The starting design was an 82-residue minibinder that laid its first and third helices against the target, a transcription regulator with a PadR N-terminal domain.

Target sequence: MAQQEALAADLLRGHTDTIVLGVLRGGDRYGFEIFKTIRDATGGAHEIKEATLYATYRRLEKDGLVEAYWGDETQGGRRKYYRITDAGRAVYRSNVATWVATRRVIDSLLNLTETSERGADR

Starting design: SERAKLEKELDRAFNAVFEFLDELDEMHENGIYISEEALEAKLKEFLAKAKGMTKPRAKGFVRDAVKLIRKMVREENEELLQ

On helix 1, binder Leu10 and Phe14 met the target's Phe32, Phe18 lay against its Tyr54 and Tyr57, and acidic side chains paired with its Arg39, Arg58, Arg79 and Lys80. Helix 3 reached the target's Glu47, Glu50, Ala51 and Arg58. All structures and effects on binding described here were computed, not measured. Each round made one swap in the parent sequence, meaning the best binder so far.

The first round tried Asn15→Asp on helix 1, where the asparagine only grazed the target's Arg78 and Arg79. The predicted outcome was a binder on par with the parent sequence, which stayed in place. Aspartate formed a salt bridge with Arg79, perhaps too exposed to water to add much.

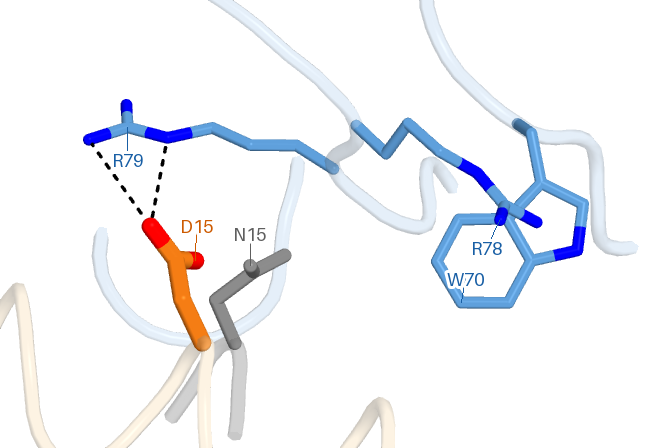
Asn15→Asp, with the old side chain gray, the new one orange, and target Trp70, Arg78 and Arg79 blue. Throughout, dashed lines are the polar contacts of just the one model drawn; a bond that most other predictions lack is treated as absent in the text.

Glu7→Asp shortened a helix 1 side chain that paired with the target's Arg39. The thing to know about this swap is that it strengthened the modelled interaction, and it was carried forward. Aspartate kept the salt bridge and also rested against target Phe32, suggesting a snugger fit in this setting.

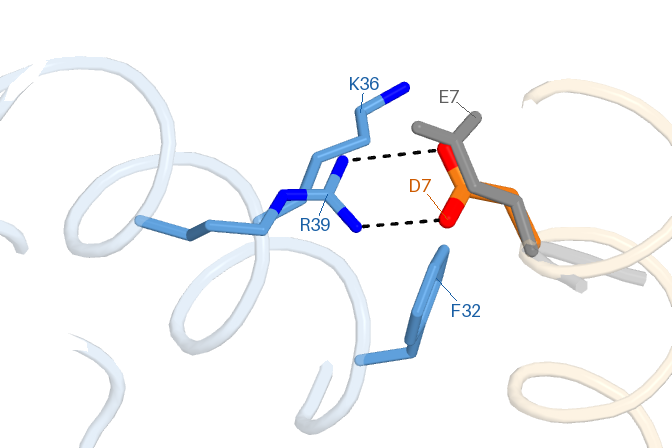
Glu7→Asp beside target Phe32, Lys36 and Arg39.

Asp11→Ser removed a helix 1 charge that bridged to target Arg79 and lay against Phe32. The variant's predicted affinity seemed about the same as the parent's, and Asp11 stayed. Serine still met Phe32 and hydrogen-bonded to target Tyr30, while binder Glu19 paired with target Arg78, possibly offsetting the lost bridge.

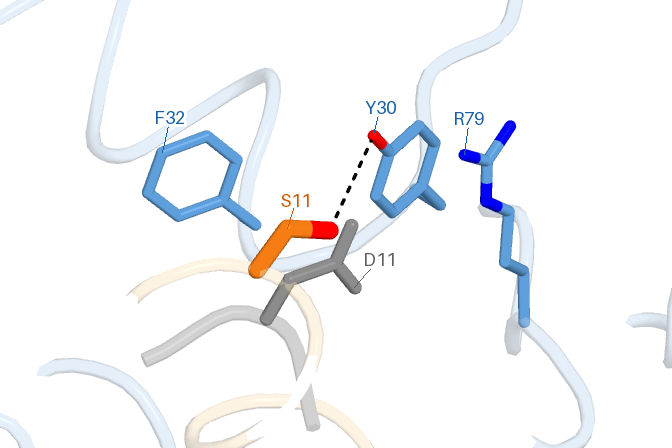
Asp11→Ser beside target Tyr30, Phe32 and Arg79.

Leu21→Val changed a helix 1 residue that had touched target Tyr54 at the start but had no consistent contact in the current parent. Taken on its own, the swap was predicted to favor binding strongly, and it was kept. Valine only brushed target Tyr54 and Arg58, but binder Leu10 and Arg57 gained contacts with target Glu50, and binder Phe18 with target Trp70. The smaller side chain may have let the whole binder settle better.

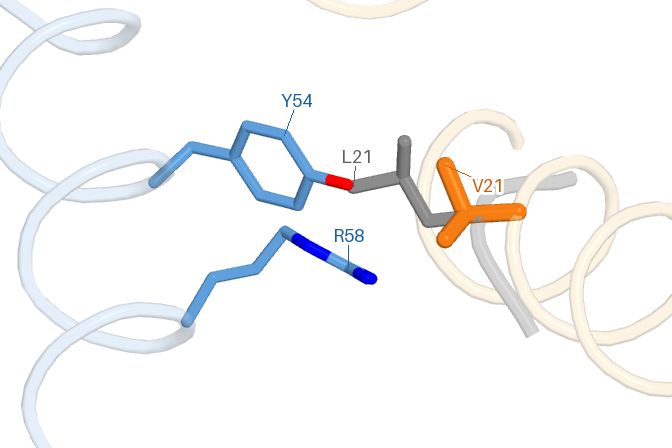
Leu21→Val beside target Tyr54 and Arg58.

Phe14→Ile replaced a helix 1 ring nestled among the target's Gly31, Phe32, Phe35 and Glu50. When it was introduced, the modelled complex was far weaker, and the swap was dropped. Of those partners isoleucine retained only Phe32, probably because a short, branched side chain could not span the site.

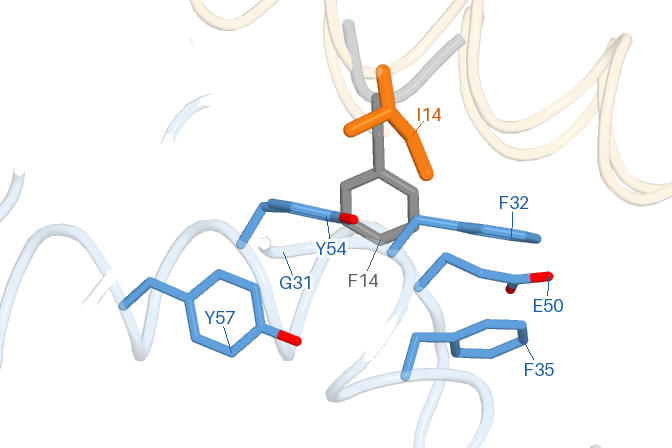
Phe14→Ile among target Gly31, Phe32, Phe35 and Glu50.

Phe14→Met put a flexible chain in place of the same ring. The binder came out looser than the parent sequence in the prediction, so Phe14 remained. Methionine reached target Phe32, Phe35 and Glu50 but missed Gly31. Its length may explain why it cost less than isoleucine, though it offered no flat face to the aromatic neighbors.

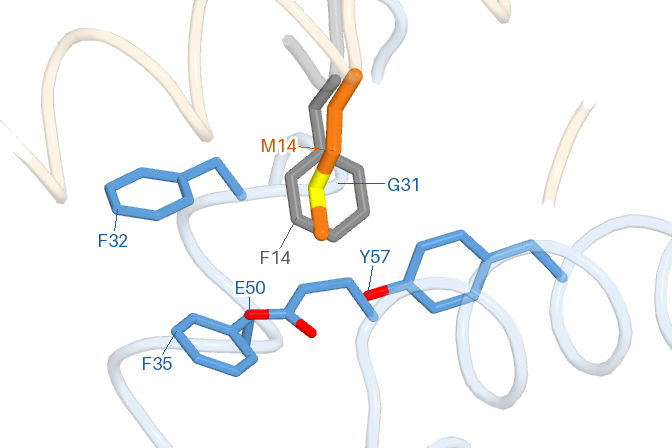
Phe14→Met among target Gly31, Phe32, Phe35 and Glu50.

On helix 3, Leu68→Trp enlarged a residue resting on target Ala51. This swap weakened the predicted interaction and was set aside. Tryptophan lay against target Tyr54, Ala55 and Arg58 instead. Those contacts alone did not explain the loss, although its bulk may have disturbed the seating of the helix.

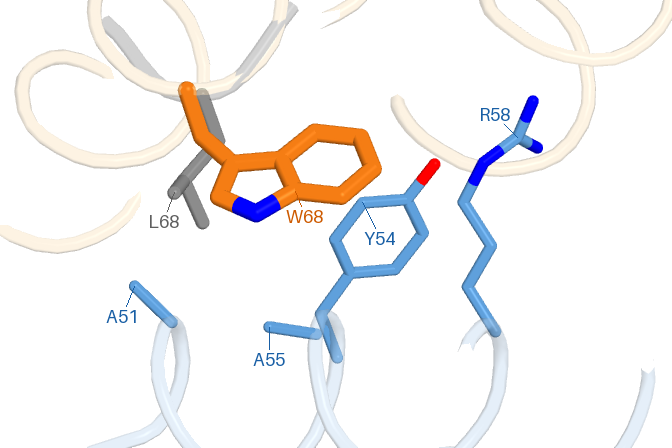
Leu68→Trp beside target Ala51, Tyr54, Ala55 and Arg58.

Asp22→Val altered a helix 1 residue that leaned on target Trp70, hydrogen-bonded to it and formed a salt bridge with Lys80. The variant's computed affinity was far lower than the parent's, and it was discarded. Valine touched both residues but could make neither polar bond, and several binder contacts elsewhere disappeared. The site seemed to need a polar partner.

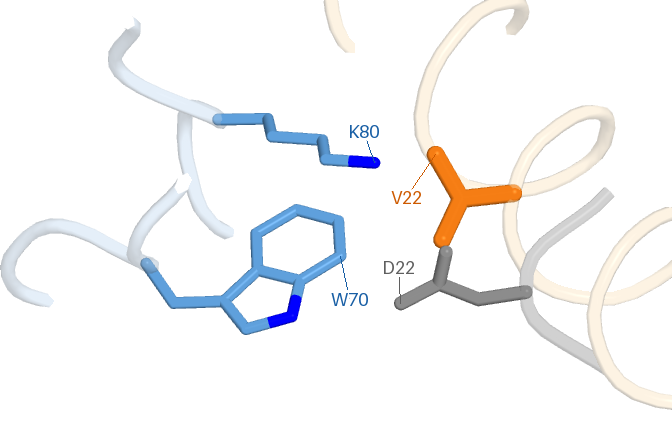
Asp22→Val beside target Trp70 and Lys80.

Asp25→Glu lengthened the helix 1 acid paired with target Arg58. By itself, the swap appeared neutral for predicted binding and was not kept. Glutamate made the same salt bridge, so the flexible arginine could presumably accommodate either length.

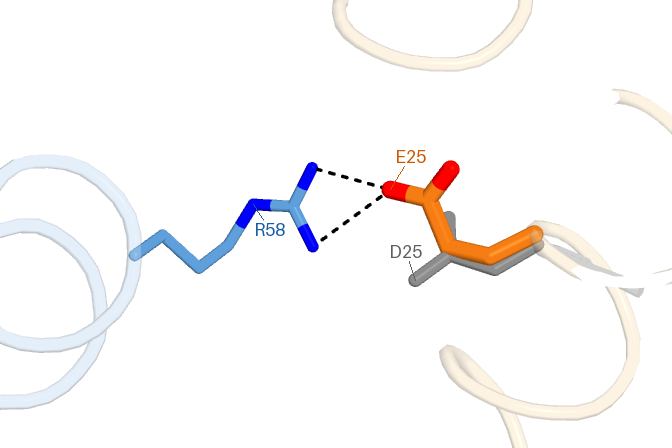
Asp25→Glu beside target Arg58.

Val17→Ala trimmed a helix 1 side chain lying against target Tyr54. With this swap the modelled complex was weaker, and valine stayed. Alanine still touched the tyrosine, but a lone methyl group probably buried less of the ring.

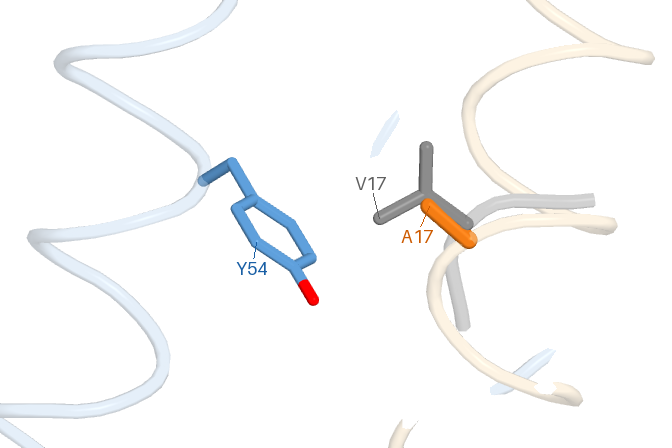
Val17→Ala beside target Tyr54.

The next round, Asp22→Leu, returned to the aspartate that engaged target Trp70 and Lys80. The expected outcome was a far looser binder than the parent sequence, and the swap was rejected. No reliable bound arrangement emerged, so its contacts could not be read. As with valine, a purely hydrocarbon side chain may have left the target's polar groups unsatisfied.

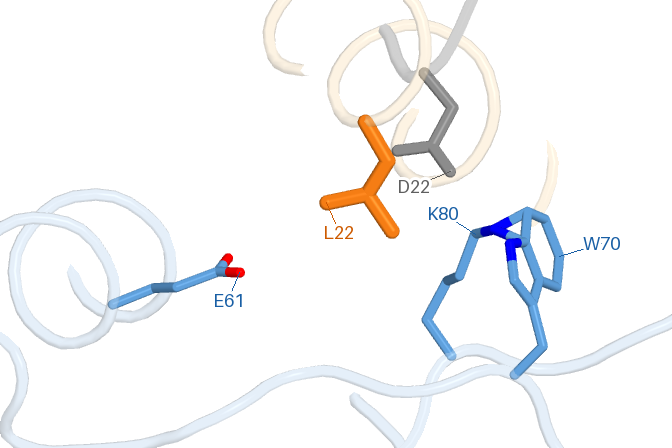
Asp22→Leu with target Glu61, Trp70 and Lys80.

Phe18→Ala removed a helix 1 ring that touched the target's Gly31, Tyr54, Tyr57, Trp70, Lys80 and Tyr82. The point to note is that it strengthened the predicted interaction, and it joined the parent sequence. Alanine kept only Trp70 and Lys80, but binder Phe14 now reached target Tyr57, and binder Asn15 hydrogen-bonded to the backbone of target Arg78. For all its contacts, the ring may have been crowding the interface and holding its neighbors away.

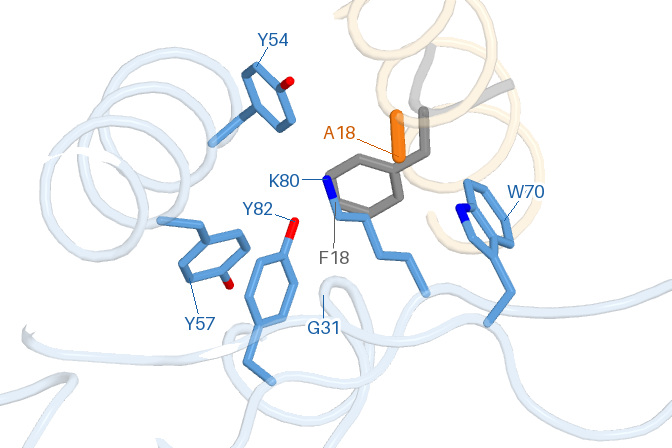
Phe18→Ala among target Gly31, Tyr54, Tyr57, Trp70, Lys80 and Tyr82.

Leu10→Met varied the helix 1 residue lying against target Phe32, Phe35 and Glu50. Computed affinity seemed about the same as the parent's, so leucine was retained. Methionine met the same partners, as might be expected of a similarly sized hydrophobic chain.

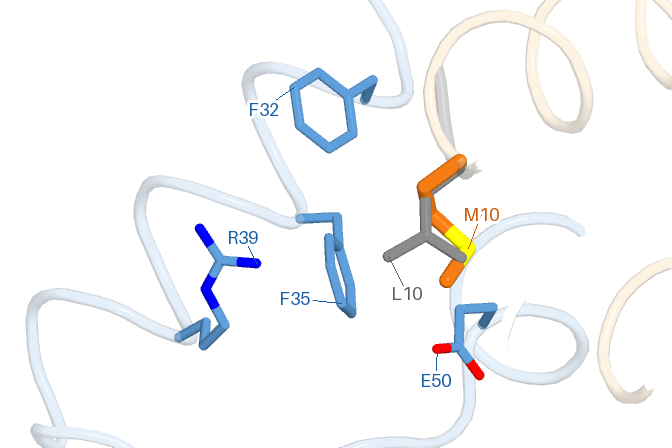
Leu10→Met beside target Phe32, Phe35, Arg39 and Glu50.

Arg57→Gln removed a helix 3 charge that bridged to target Glu47 and Glu50. Taken alone, it appeared binding-neutral in the model, and arginine stayed. Glutamine hydrogen-bonded to both glutamates, which suggested that a neutral donor could stand in for the charge.

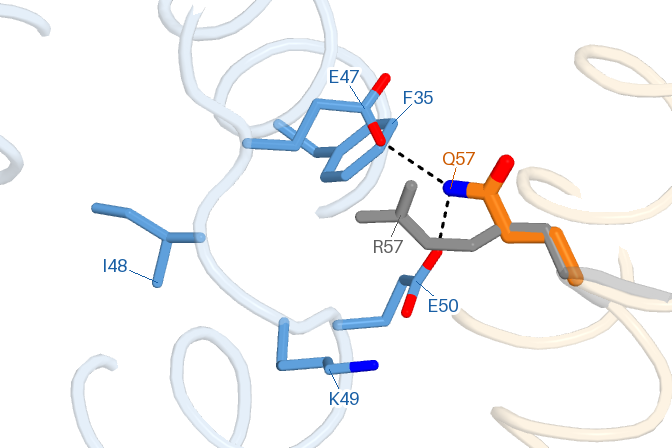
Arg57→Gln beside target Glu47 and Glu50.

Asp7→Glu restored the original residue where aspartate touched target Phe32 and paired with Arg39. When it was introduced, the predicted complex was about as tight as before, and Asp7 remained. Glutamate kept both contacts and added a salt bridge to target Lys36. The earlier advantage of aspartate may therefore have depended on the rest of the binder, which had since changed.

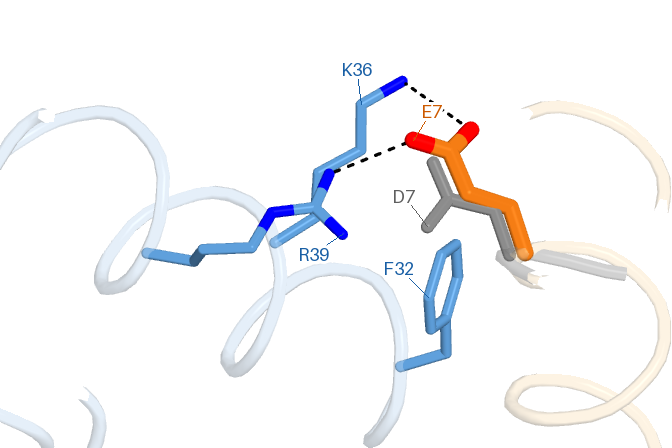
Asp7→Glu beside target Phe32, Lys36 and Arg39.

Glu19→Arg reversed the charge of a helix 1 residue resting on target Trp70. The prediction put this binder level with the parent sequence, which was retained. Arginine still lay on Trp70 and added a hydrogen bond to the backbone of target Arg78, a gain perhaps offset by bringing positive charge near a basic loop.

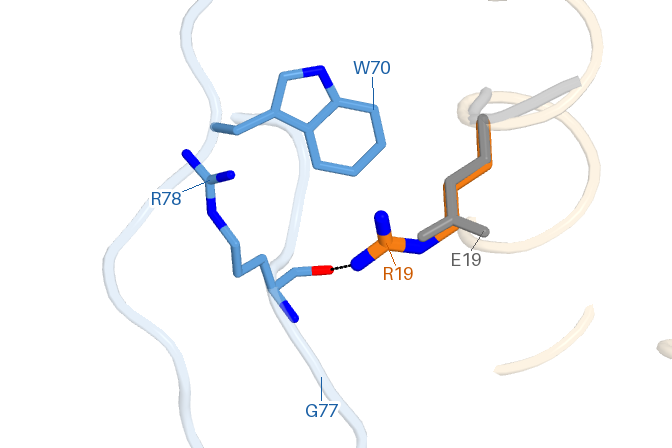
Glu19→Arg beside target Trp70, Gly77 and Arg78.

Asp22→His replaced the aspartate that hydrogen-bonded to target Trp70 and paired with Lys80. The swap left the predicted interaction essentially alone and was not adopted. Histidine lay against Trp70 without the salt bridge, while binder Glu19 paired with target Arg78. That pairing, or the polarity of the ring, may explain why it fared better than valine or leucine, although those were tested before binder Phe18 became alanine.

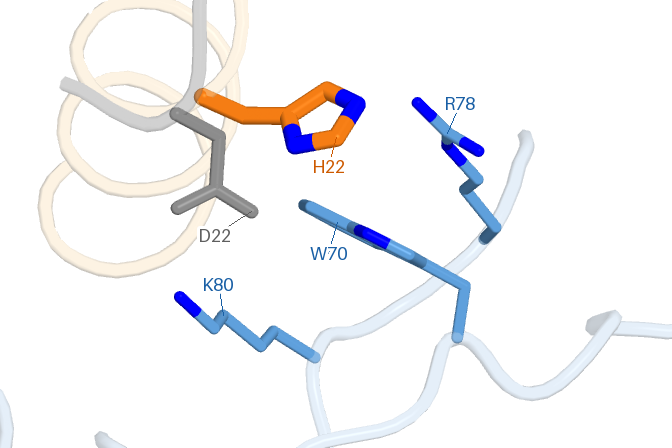
Asp22→His beside target Trp70, Arg78 and Lys80.

Glu76→His changed a helix 3 acid that bridged to target Arg58 and Lys62. The variant's modelled affinity seemed little different from the parent's, and glutamate stayed. Histidine only skimmed Arg58, implying that these peripheral salt bridges contributed little.

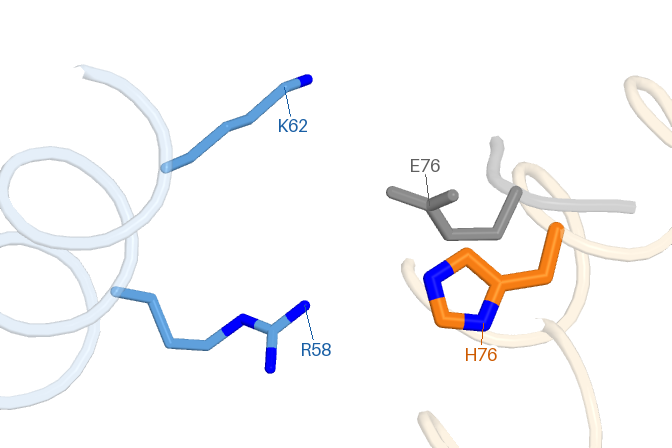
Glu76→His beside target Arg58 and Lys62.

Met72→Trp enlarged a helix 3 residue lying on target Arg58. On its own, it appeared neutral for predicted binding and was not carried forward. Tryptophan covered target Tyr54, Ala55 and Arg58, but binder Leu68 shifted from the first two to target Ala51. One side chain had apparently taken over the work of another.

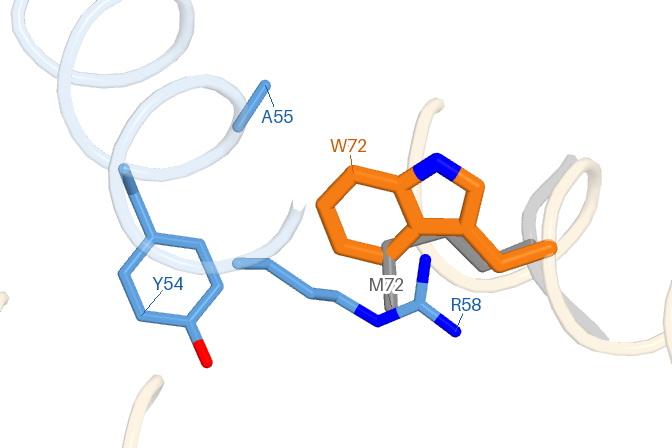
Met72→Trp beside target Tyr54, Ala55 and Arg58.

The best design of the series carried Glu7→Asp/Phe18→Ala/Leu21→Val. It ranked far above the start in predicted binding, and its interface was modelled with confidence.

Final design: SERAKLDKELDRAFNAVAEFVDELDEMHENGIYISEEALEAKLKEFLAKAKGMTKPRAKGFVRDAVKLIRKMVREENEELLQ

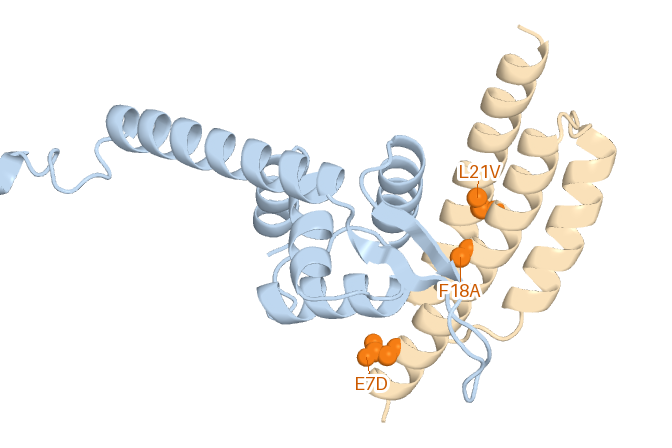
The final complex, with the target pale blue, the binder pale orange and the side chains that differ from the start as orange spheres.

For this target, the predictions favored a binder anchored by helix 1. They preferred an aromatic Phe14 against the target's Phe32 and Phe35, leucine or methionine beside it at position 10, and valine over alanine at position 17, facing target Tyr54. Smaller side chains, alanine at 18 and valine at 21, did better than the larger originals. Position 22 favored a polar residue near target Trp70 and Lys80, with aspartate retained and histidine tolerated.

Around this core the predictions were more permissive. Either acid served at binder positions 7 and 25, opposite target Arg39 and Arg58, though aspartate at 7 led in one setting, and the salt bridges from positions 11, 57 and 76 could be given up individually. The choices to avoid were aliphatic replacements at 14 or 22, alanine at 17 and tryptophan at 68.